# Fitting a helical minibinder to a hemerythrin-domain protein

A binder for this site has to cover a largely helical surface where leucines, valines and alanines lie among histidines and glutamates. The chemical problem is to shield the nonpolar side chains from water without burying polar groups that have no partner. The target is the hemerythrin HHE cation binding domain protein of Methanocella conradii.

Target sequence: MDYRIPGVLKTEHEELYTGLNRAARVGGDVGDAAVLAFKSFQPHAKKEEELAFPPLDLLPSLAEKGVTTEVAGMIKVCDRLKRELHALLREHDAMRKALEEMNEAAMREQKPDYAALAKKLMHHIMLEEHVLYPAAILVGEHIKLALYGPPATIE

The binder has 68 residues and forms two helices joined by a loop.

Starting sequence: MRRDEWYEFLIRLLEDMIFRIAMELRAMREGGEEDNDDKLVELLEYILEAFIRIIRRLREELRERRRQ

A model of the two together, with the target as the first chain:
């Protein structure tokens, strides 16, 4: 069964996909950089929608009702997110490098819409790294504590 | 690790996250450009409020355990 994700994050991914797809088709230095950023976008975004965003959709229920056994299945999602974290971050590093070039090329070519798109996506991945991924992992740890108690060792 | 120590550790991690979210909200308000930023601000506020309530529950649970 597929878990739900926050609607704003789904919409954000759809808009970024559409924008990058268009940018990848314009040619020039902007297009070349956009192709690199676009190359892995869809599988990367899908992984996030499967692993990182579903725990965030649970937050209203957890805040209002606390943890129940109905959400125990989310632990596996969060554990897999933890295992995939380094790969997601490496994908971000590659995307960020391409987006930095896309932004610079768009400024040189006086294409402010493509510069704005690059900045928007760089901000999106920064929020994922600094807020969304850690928040999703903490949701999993909260559920584990509530249902099964602490692990034997804290790292 | 004892359960009380794990409660305290988790609370500290959640408090650190609240601080990070507050800093991001401040940065977005100073530099916001698009309608999408307004929806992302709303998402971050929603996460922030949820974590505050979760911390409150964890602190209450910790206090109940210590009374036993």
């Amino acid at each position: 069964m597929d878990y739900r994700i926050p609607g704003v994050l789904k919409t954000e991914h759809e808009e970024l996909y559409t924008g990058l797809n268009r940018a990848a088709r314009v040619g020039g230095d902007v297009g070349d950089a956009a192709v690199l950023a676009f190359k892995s976008f869809q599988p990367h975004a899908k992984k996030e929608e499967e692993l990182a965003f579903p725990p965030l959709d649970l937050l209203p229920s957890l805040a209002e009702k606390g943890v129940t056994t109905e959400v125990a299945g989310m632990i596996k999602v969060c554990d897999r997110l933890k295992r995939e974290l380094h790969a997601l971050l490496r994908e971000h590093d590659a995307m960020r490098k391409a987006l930095e070039e896309m932004n610079e090329a768009a400024m040189r070519e006086q294409k402010p819409d493509y510069a704005a798109l690059a900045k928007k996506l760089m901000h999106h991945i920064m929020l994922e790294e600094h807020v969304l991924y850690p928040a999703a992992i903490l949701v999993g740890e909260h559920i584990k504590l509530a249902l099964y108690g602490p692990p034997a060792t804290i790292e | 690790m004892r359960r009380d120590e794990w409660y305290e550790f988790l609370i500290r991690l959640l408090e650190d996250m609240i601080f990070r979210i507050a800093m991001e909200l401040r940065a977005m308000r100073e530099g916001g450009e698009e309608d999408n930023d307004d929806k992302l601000v709303e998402l971050l506020e929603y996460i922030l409020e949820a974590f505050i309530r979760i911390i409150r529950r964890l602190r209450e649970e910790l206090r109940e355990r210590r009374r036993q």

All structures are computed, and each mutation's effect is inferred from how a model rates the interface, with nothing measured. Every trial modifies the best design so far, called the current lead. Target residues are labelled as such, and all others belong to the binder.

## Trial 1

What does K39Y, in helix 2, do to the starting design?

Predicted affinity is essentially unchanged, and the start remains the current lead. Lys39 rests against target Val8, whereas tyrosine meets target Thr11 and hydrogen-bonds to target Glu15. Nearby leucines gain contact with target Leu127 and Leu132 but lose target Pro6, so the changes may cancel.

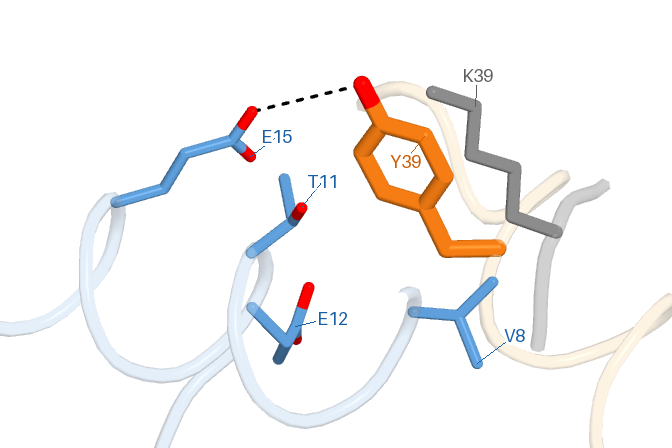
K39Y beside target Val8, Thr11, Glu12 and Glu15, with the old side chain gray, the new one orange and target residues blue. These views use one predicted model apiece and draw its polar contacts as dashes; the discussion ignores those that don't recur across predictions.

## Trial 2

How does L14N/I21M/K39L/F51I, spanning both helices, fare?

It underperforms heavily in silico and is discarded. Phe51 lies against target Leu59 and Ala135, but the smaller isoleucine finds no lasting partner. Asn14 puts a polar amide against target Leu138, Met21 retains target Val131, and Leu39 only grazes target Val8. Poorer hydrophobic coverage is a plausible cause, though no mutation is isolated.

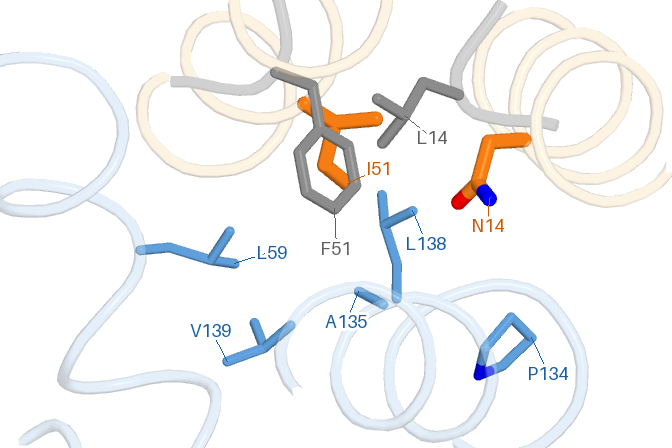
F51I and L14N with target Leu59, Ala135 and Leu138.

## Trial 3

What follows from L10T/R20T/K39A/F51S?

Predicted affinity decreases sharply, so the current lead stays. In helix 1, Thr10 loses leucine's contact with target His142, and Thr20 loses arginine's hydrogen bond to the backbone of target His130. Ala39 still reaches target Val8, but Ser51 leaves target Leu59 and Ala135. Together, the shorter side chains probably leave the interface underfilled.

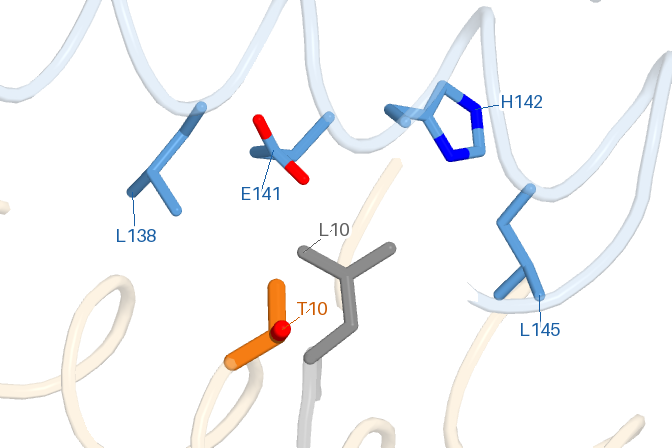
L10T near target Leu138, Glu141, His142 and Leu145.

## Trial 4

What happens when R57E reverses a charge in helix 2?

The predicted effect is neutral, and Arg57 is retained. Arginine hydrogen-bonds to the backbone of target Ala63 and Glu64 and touches target Gly66. Glutamate cannot donate those bonds and merely brushes target Ala63, while Leu10 and Leu58 lose target His142. Arginine's hydrogen bonds therefore seem dispensable.

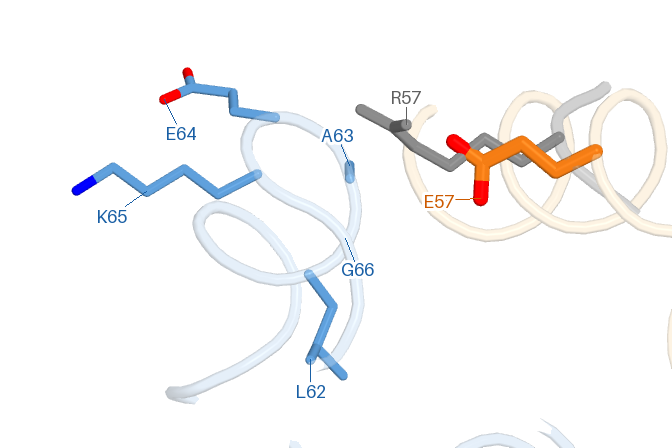
R57E alongside target Ala63, Glu64 and Gly66.

## Trial 5

How does I54L, an exchange of isomers in helix 2, compare?

It scores far below the current lead and is dropped. Ile54 touches target Leu62 and His142, whereas leucine keeps only the histidine. Since size and hydrophobicity hardly change, shape is the likely cause: isoleucine branches closer to the backbone and may fill this space more snugly.

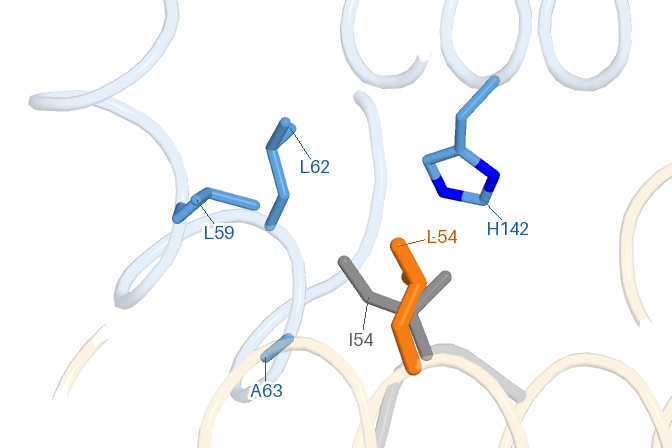
I54L among target Leu59, Leu62, Ala63 and His142.

## Trial 6

What is the predicted effect of I21R/K39M/L43V/R57Q?

It is strongly negative, and nothing is kept. The binder cannot be placed reliably, so its new contacts are unknown. In the current lead, Ile21 meets target Val131, and Leu43 covers target Pro6, Val8 and Leu9. Charging one and shortening the other could disrupt these nonpolar patches, although the mutations at 39 and 57 may contribute.

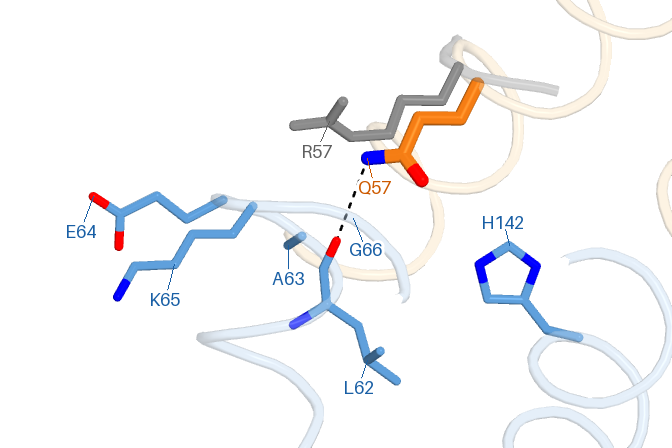
R57Q with target Leu62 through Gly66 and His142.

## Trial 7

What does R3M do near the start of helix 1?

It scores level with the current lead and is not adopted. Arg3 hydrogen-bonds to the backbone of target Leu145 and leans on that residue and target Pro150. Methionine gives up the bond and lies against target Gly149 and Pro150, suggesting that this edge accepts either chemistry.

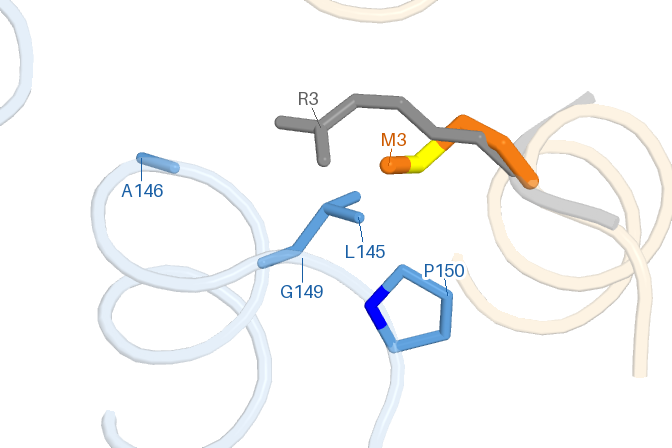
R3M beside target Leu145, Gly149 and Pro150.

## Trial 8

How does the design respond to N36D/L40I/R53G/R57V, in the loop and helix 2?

Predicted affinity decreases steeply, and the set is rejected. Asp36 loses asparagine's hydrogen bond to target Glu15, while Ile40 settles against target Glu12. Gly53 and Val57 scarcely reach target Ala63, which both arginines engage in the current lead. Glycine may also destabilize the helix, but the individual costs cannot be separated.

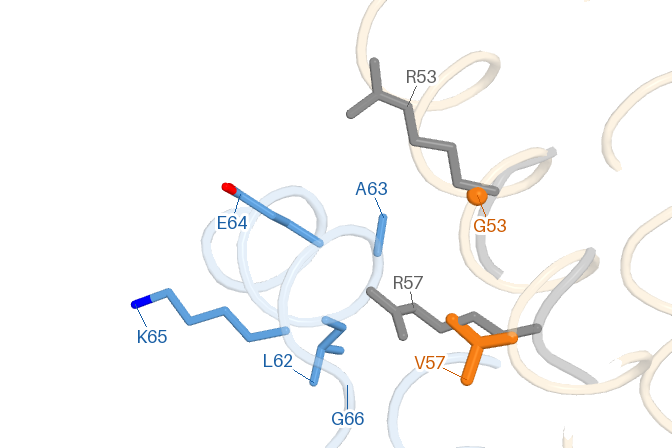
R57V and R53G facing target Ala63, Glu64 and Gly66.

## Trial 9

Where does F9T/L13E/F51Y/I54M stand against the current lead?

It scores far below, and none of it carries forward. Tyr51 preserves the ring's contacts and adds a hydrogen bond to the backbone of target Ala135. However, Glu13 brings a charge against target Leu138, and Met54 loses target Leu62, echoing I54L. Either could contribute, as could position 9, which has no stable target contact before or after.

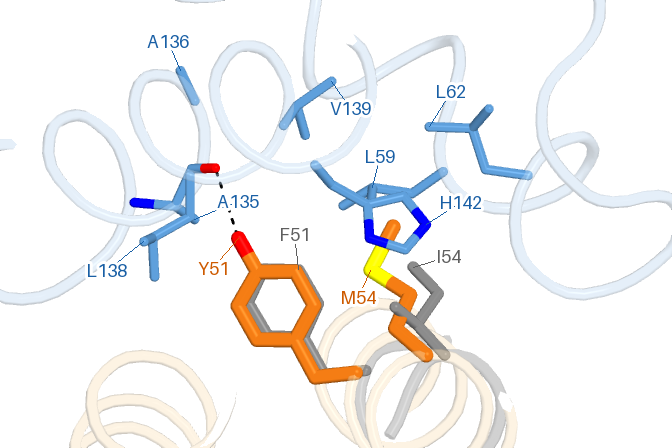
F51Y and I54M with target Leu59, Leu62, Ala135 and His142.

## Trial 10

What comes of M17L, midway along helix 1?

It outperforms the start in silico and becomes the current lead. Like methionine, leucine contacts target Val131, Pro134, Ala135 and Leu138, and Phe51 now also reaches target Val139. The less flexible leucine may suit this hydrophobic patch better, though its unchanged partners do not themselves explain the gain.

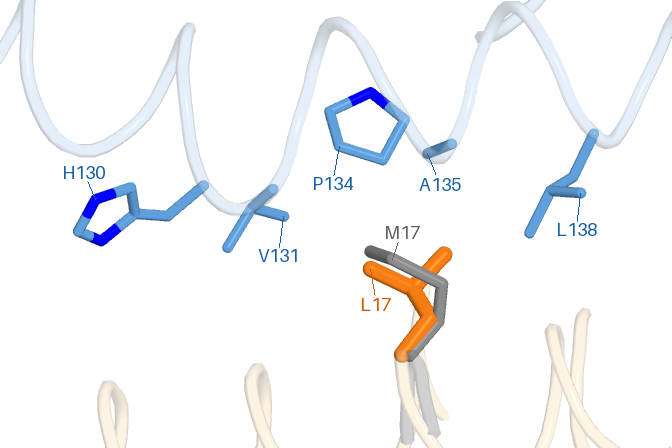
M17L against target Val131, Pro134, Ala135 and Leu138.

## Trial 11

With Leu17 in place, what does L13R do in helix 1?

Predicted affinity holds about steady, and Leu13 stays. Both side chains contact target Leu138, and Arg57 gains a hydrogen bond to the backbone of target Leu62. Arginine's long hydrocarbon stem may stand in for leucine while its charge remains in water.

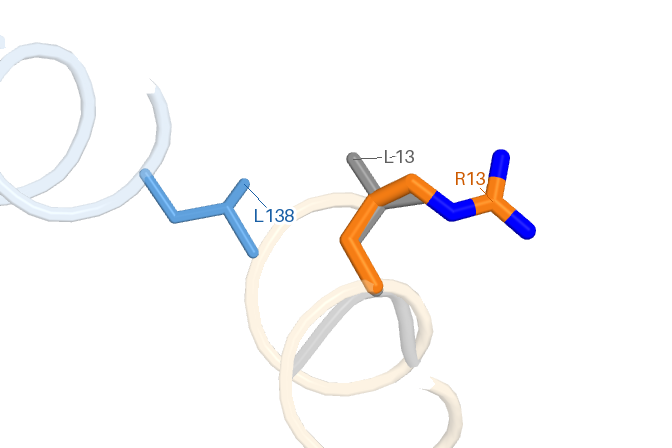
L13R next to target Leu138.

## Trial 12

How does L10V/R20G/L40A/I54T affect the design?

The variant underperforms badly in silico and is set aside. No dependable bound arrangement emerges, leaving only the old contacts as clues. Leu10 and Ile54 both meet target His142, Arg20 engages target His130, and Leu40 sits loosely near target Leu127. Shrinking them all probably removes too much contact surface.

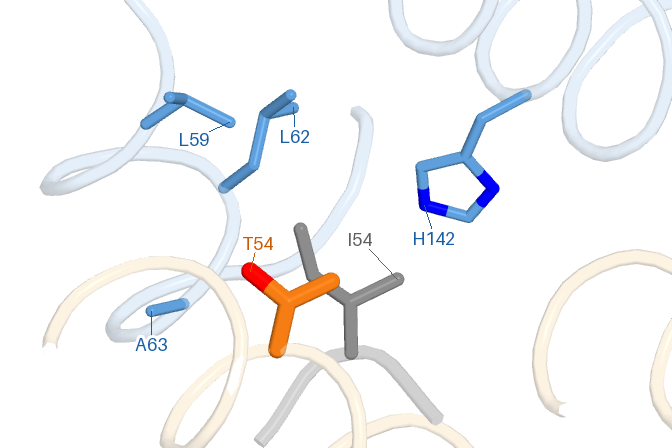
I54T with target Leu59, Leu62, Ala63 and His142.

## Trial 13

What results from I21P in helix 1?

The predicted effect is severely negative, so Ile21 remains. Isoleucine rests on target Val131, whereas the proline variant has no trustworthy placement. Proline lacks the backbone NH needed for helical hydrogen bonding, so the loss may reflect a distorted helix as well as a missing contact.

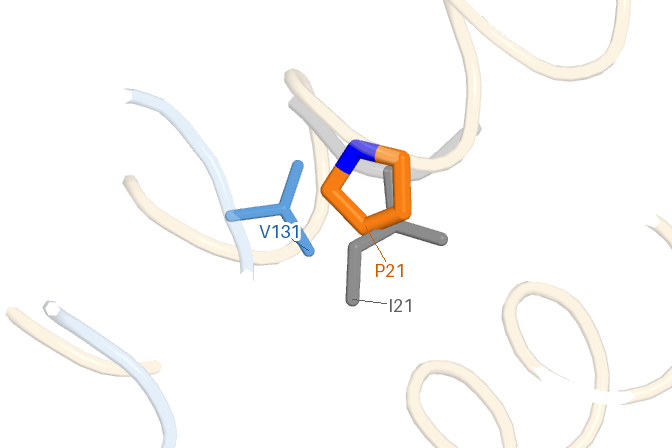
I21P beside target Val131.

## Trial 14

How does L10I/E24K/L44V/R57H perform?

It scores far below the current lead and is discarded. Lys24 touches target Leu127 and Val131 but lacks Glu24's hydrogen bond to target His123. Ile10 loses target His142, His57 makes no persistent contact, and Arg20's bond to target His130 disappears. Val44 meets target Leu127 more fully, apparently without offsetting these combined losses.

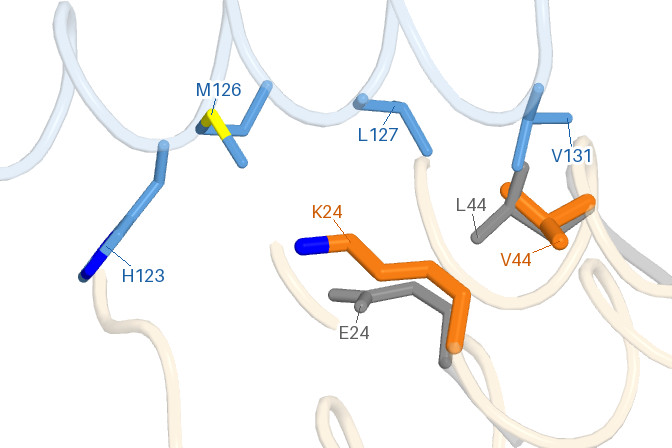
E24K and L44V near target His123, Leu127 and Val131.

## Trial 15

What is the consequence of L14V in helix 1?

Predicted affinity hardly moves, and Leu14 is kept. Leucine sits against target Leu138, which the shorter valine only skims. Leu17 loses target Pro134, while Phe51 trades target Val139 for target Leu138, perhaps compensating for the smaller side chain.

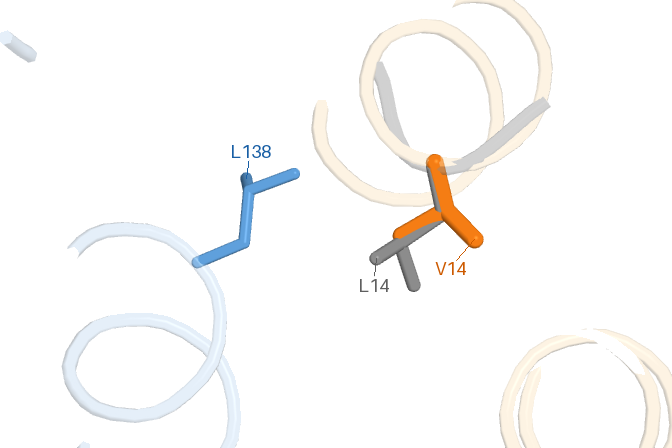
L14V facing target Leu138.

## Trial 16

What does W6A/E33Y/E34F/I47M do across the helices and loop?

Predicted affinity increases, making this the current lead. In the loop, where neither glutamate holds a target contact, Phe34 reaches target His123 while Tyr33 stays free. Met47 keeps isoleucine's contact with target Leu59 and adds target Leu132, and Leu44 gains target Leu127. Ala6 retains target Leu145 and Pro150 but gives up target Pro151.

Broader nonpolar coverage may explain the gain, as may less negative charge near the target's glutamates. No single mutation can take the credit.

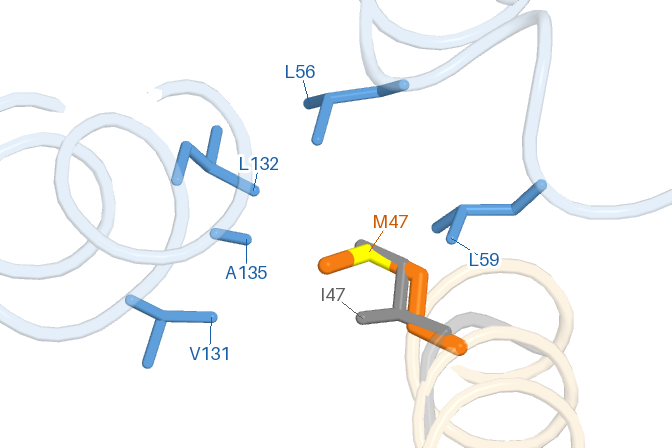
I47M among target Leu56, Leu59, Val131, Leu132 and Ala135.

## What the target wants from a binder

The best design overall carries W6A/M17L/E33Y/E34F/I47M. It scores far above the start, and its interface is predicted with confidence.

Final sequence: MRRDEAYEFLIRLLEDLIFRIAMELRAMREGGYFDNDDKLVELLEYMLEAFIRIIRRLREELRERRRQ

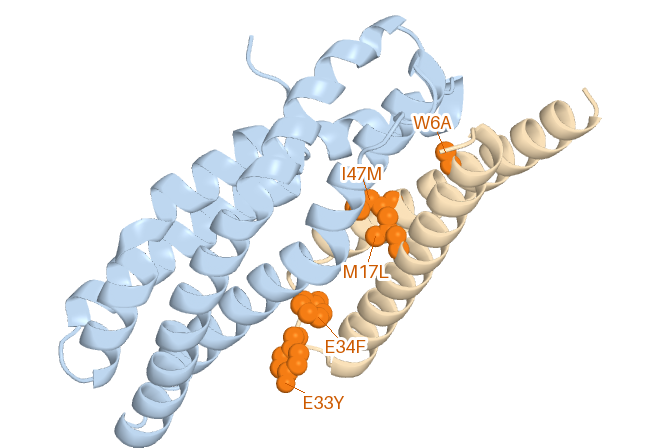
The final complex, with the target pale blue, the binder pale orange and side chains that differ from the start as orange spheres.

The predictions favor a continuous hydrophobic face across both helices. In helix 1, Leu17 covers target Val131, Ala135 and Leu138, and is the only improvement isolated by a single mutation. Leu10 and Ile21 flank it, meeting target His142 and Val131 respectively. In helix 2, the favored design places Leu43 on target Val8 and Leu9, flexible Met47 on target Leu59 and Leu132, and aromatic Phe51 on target Leu59, Ala135 and Val139. Isoleucine is preferred at 54, beside target His142, although its contact with target Leu62 does not persist in the final model.

Around this face, the best design keeps Arg20 and Glu24 hydrogen-bonded to target His130 and His123 respectively, and adds the Phe34 ring, though none is tested alone. Positions 3, 13, 14, 39 and 57 each tolerate the single mutation tried there. The predictions disfavor proline at 21, leucine at 54, and combinations that shrink several interface side chains or put polar groups against the target's nonpolar patches.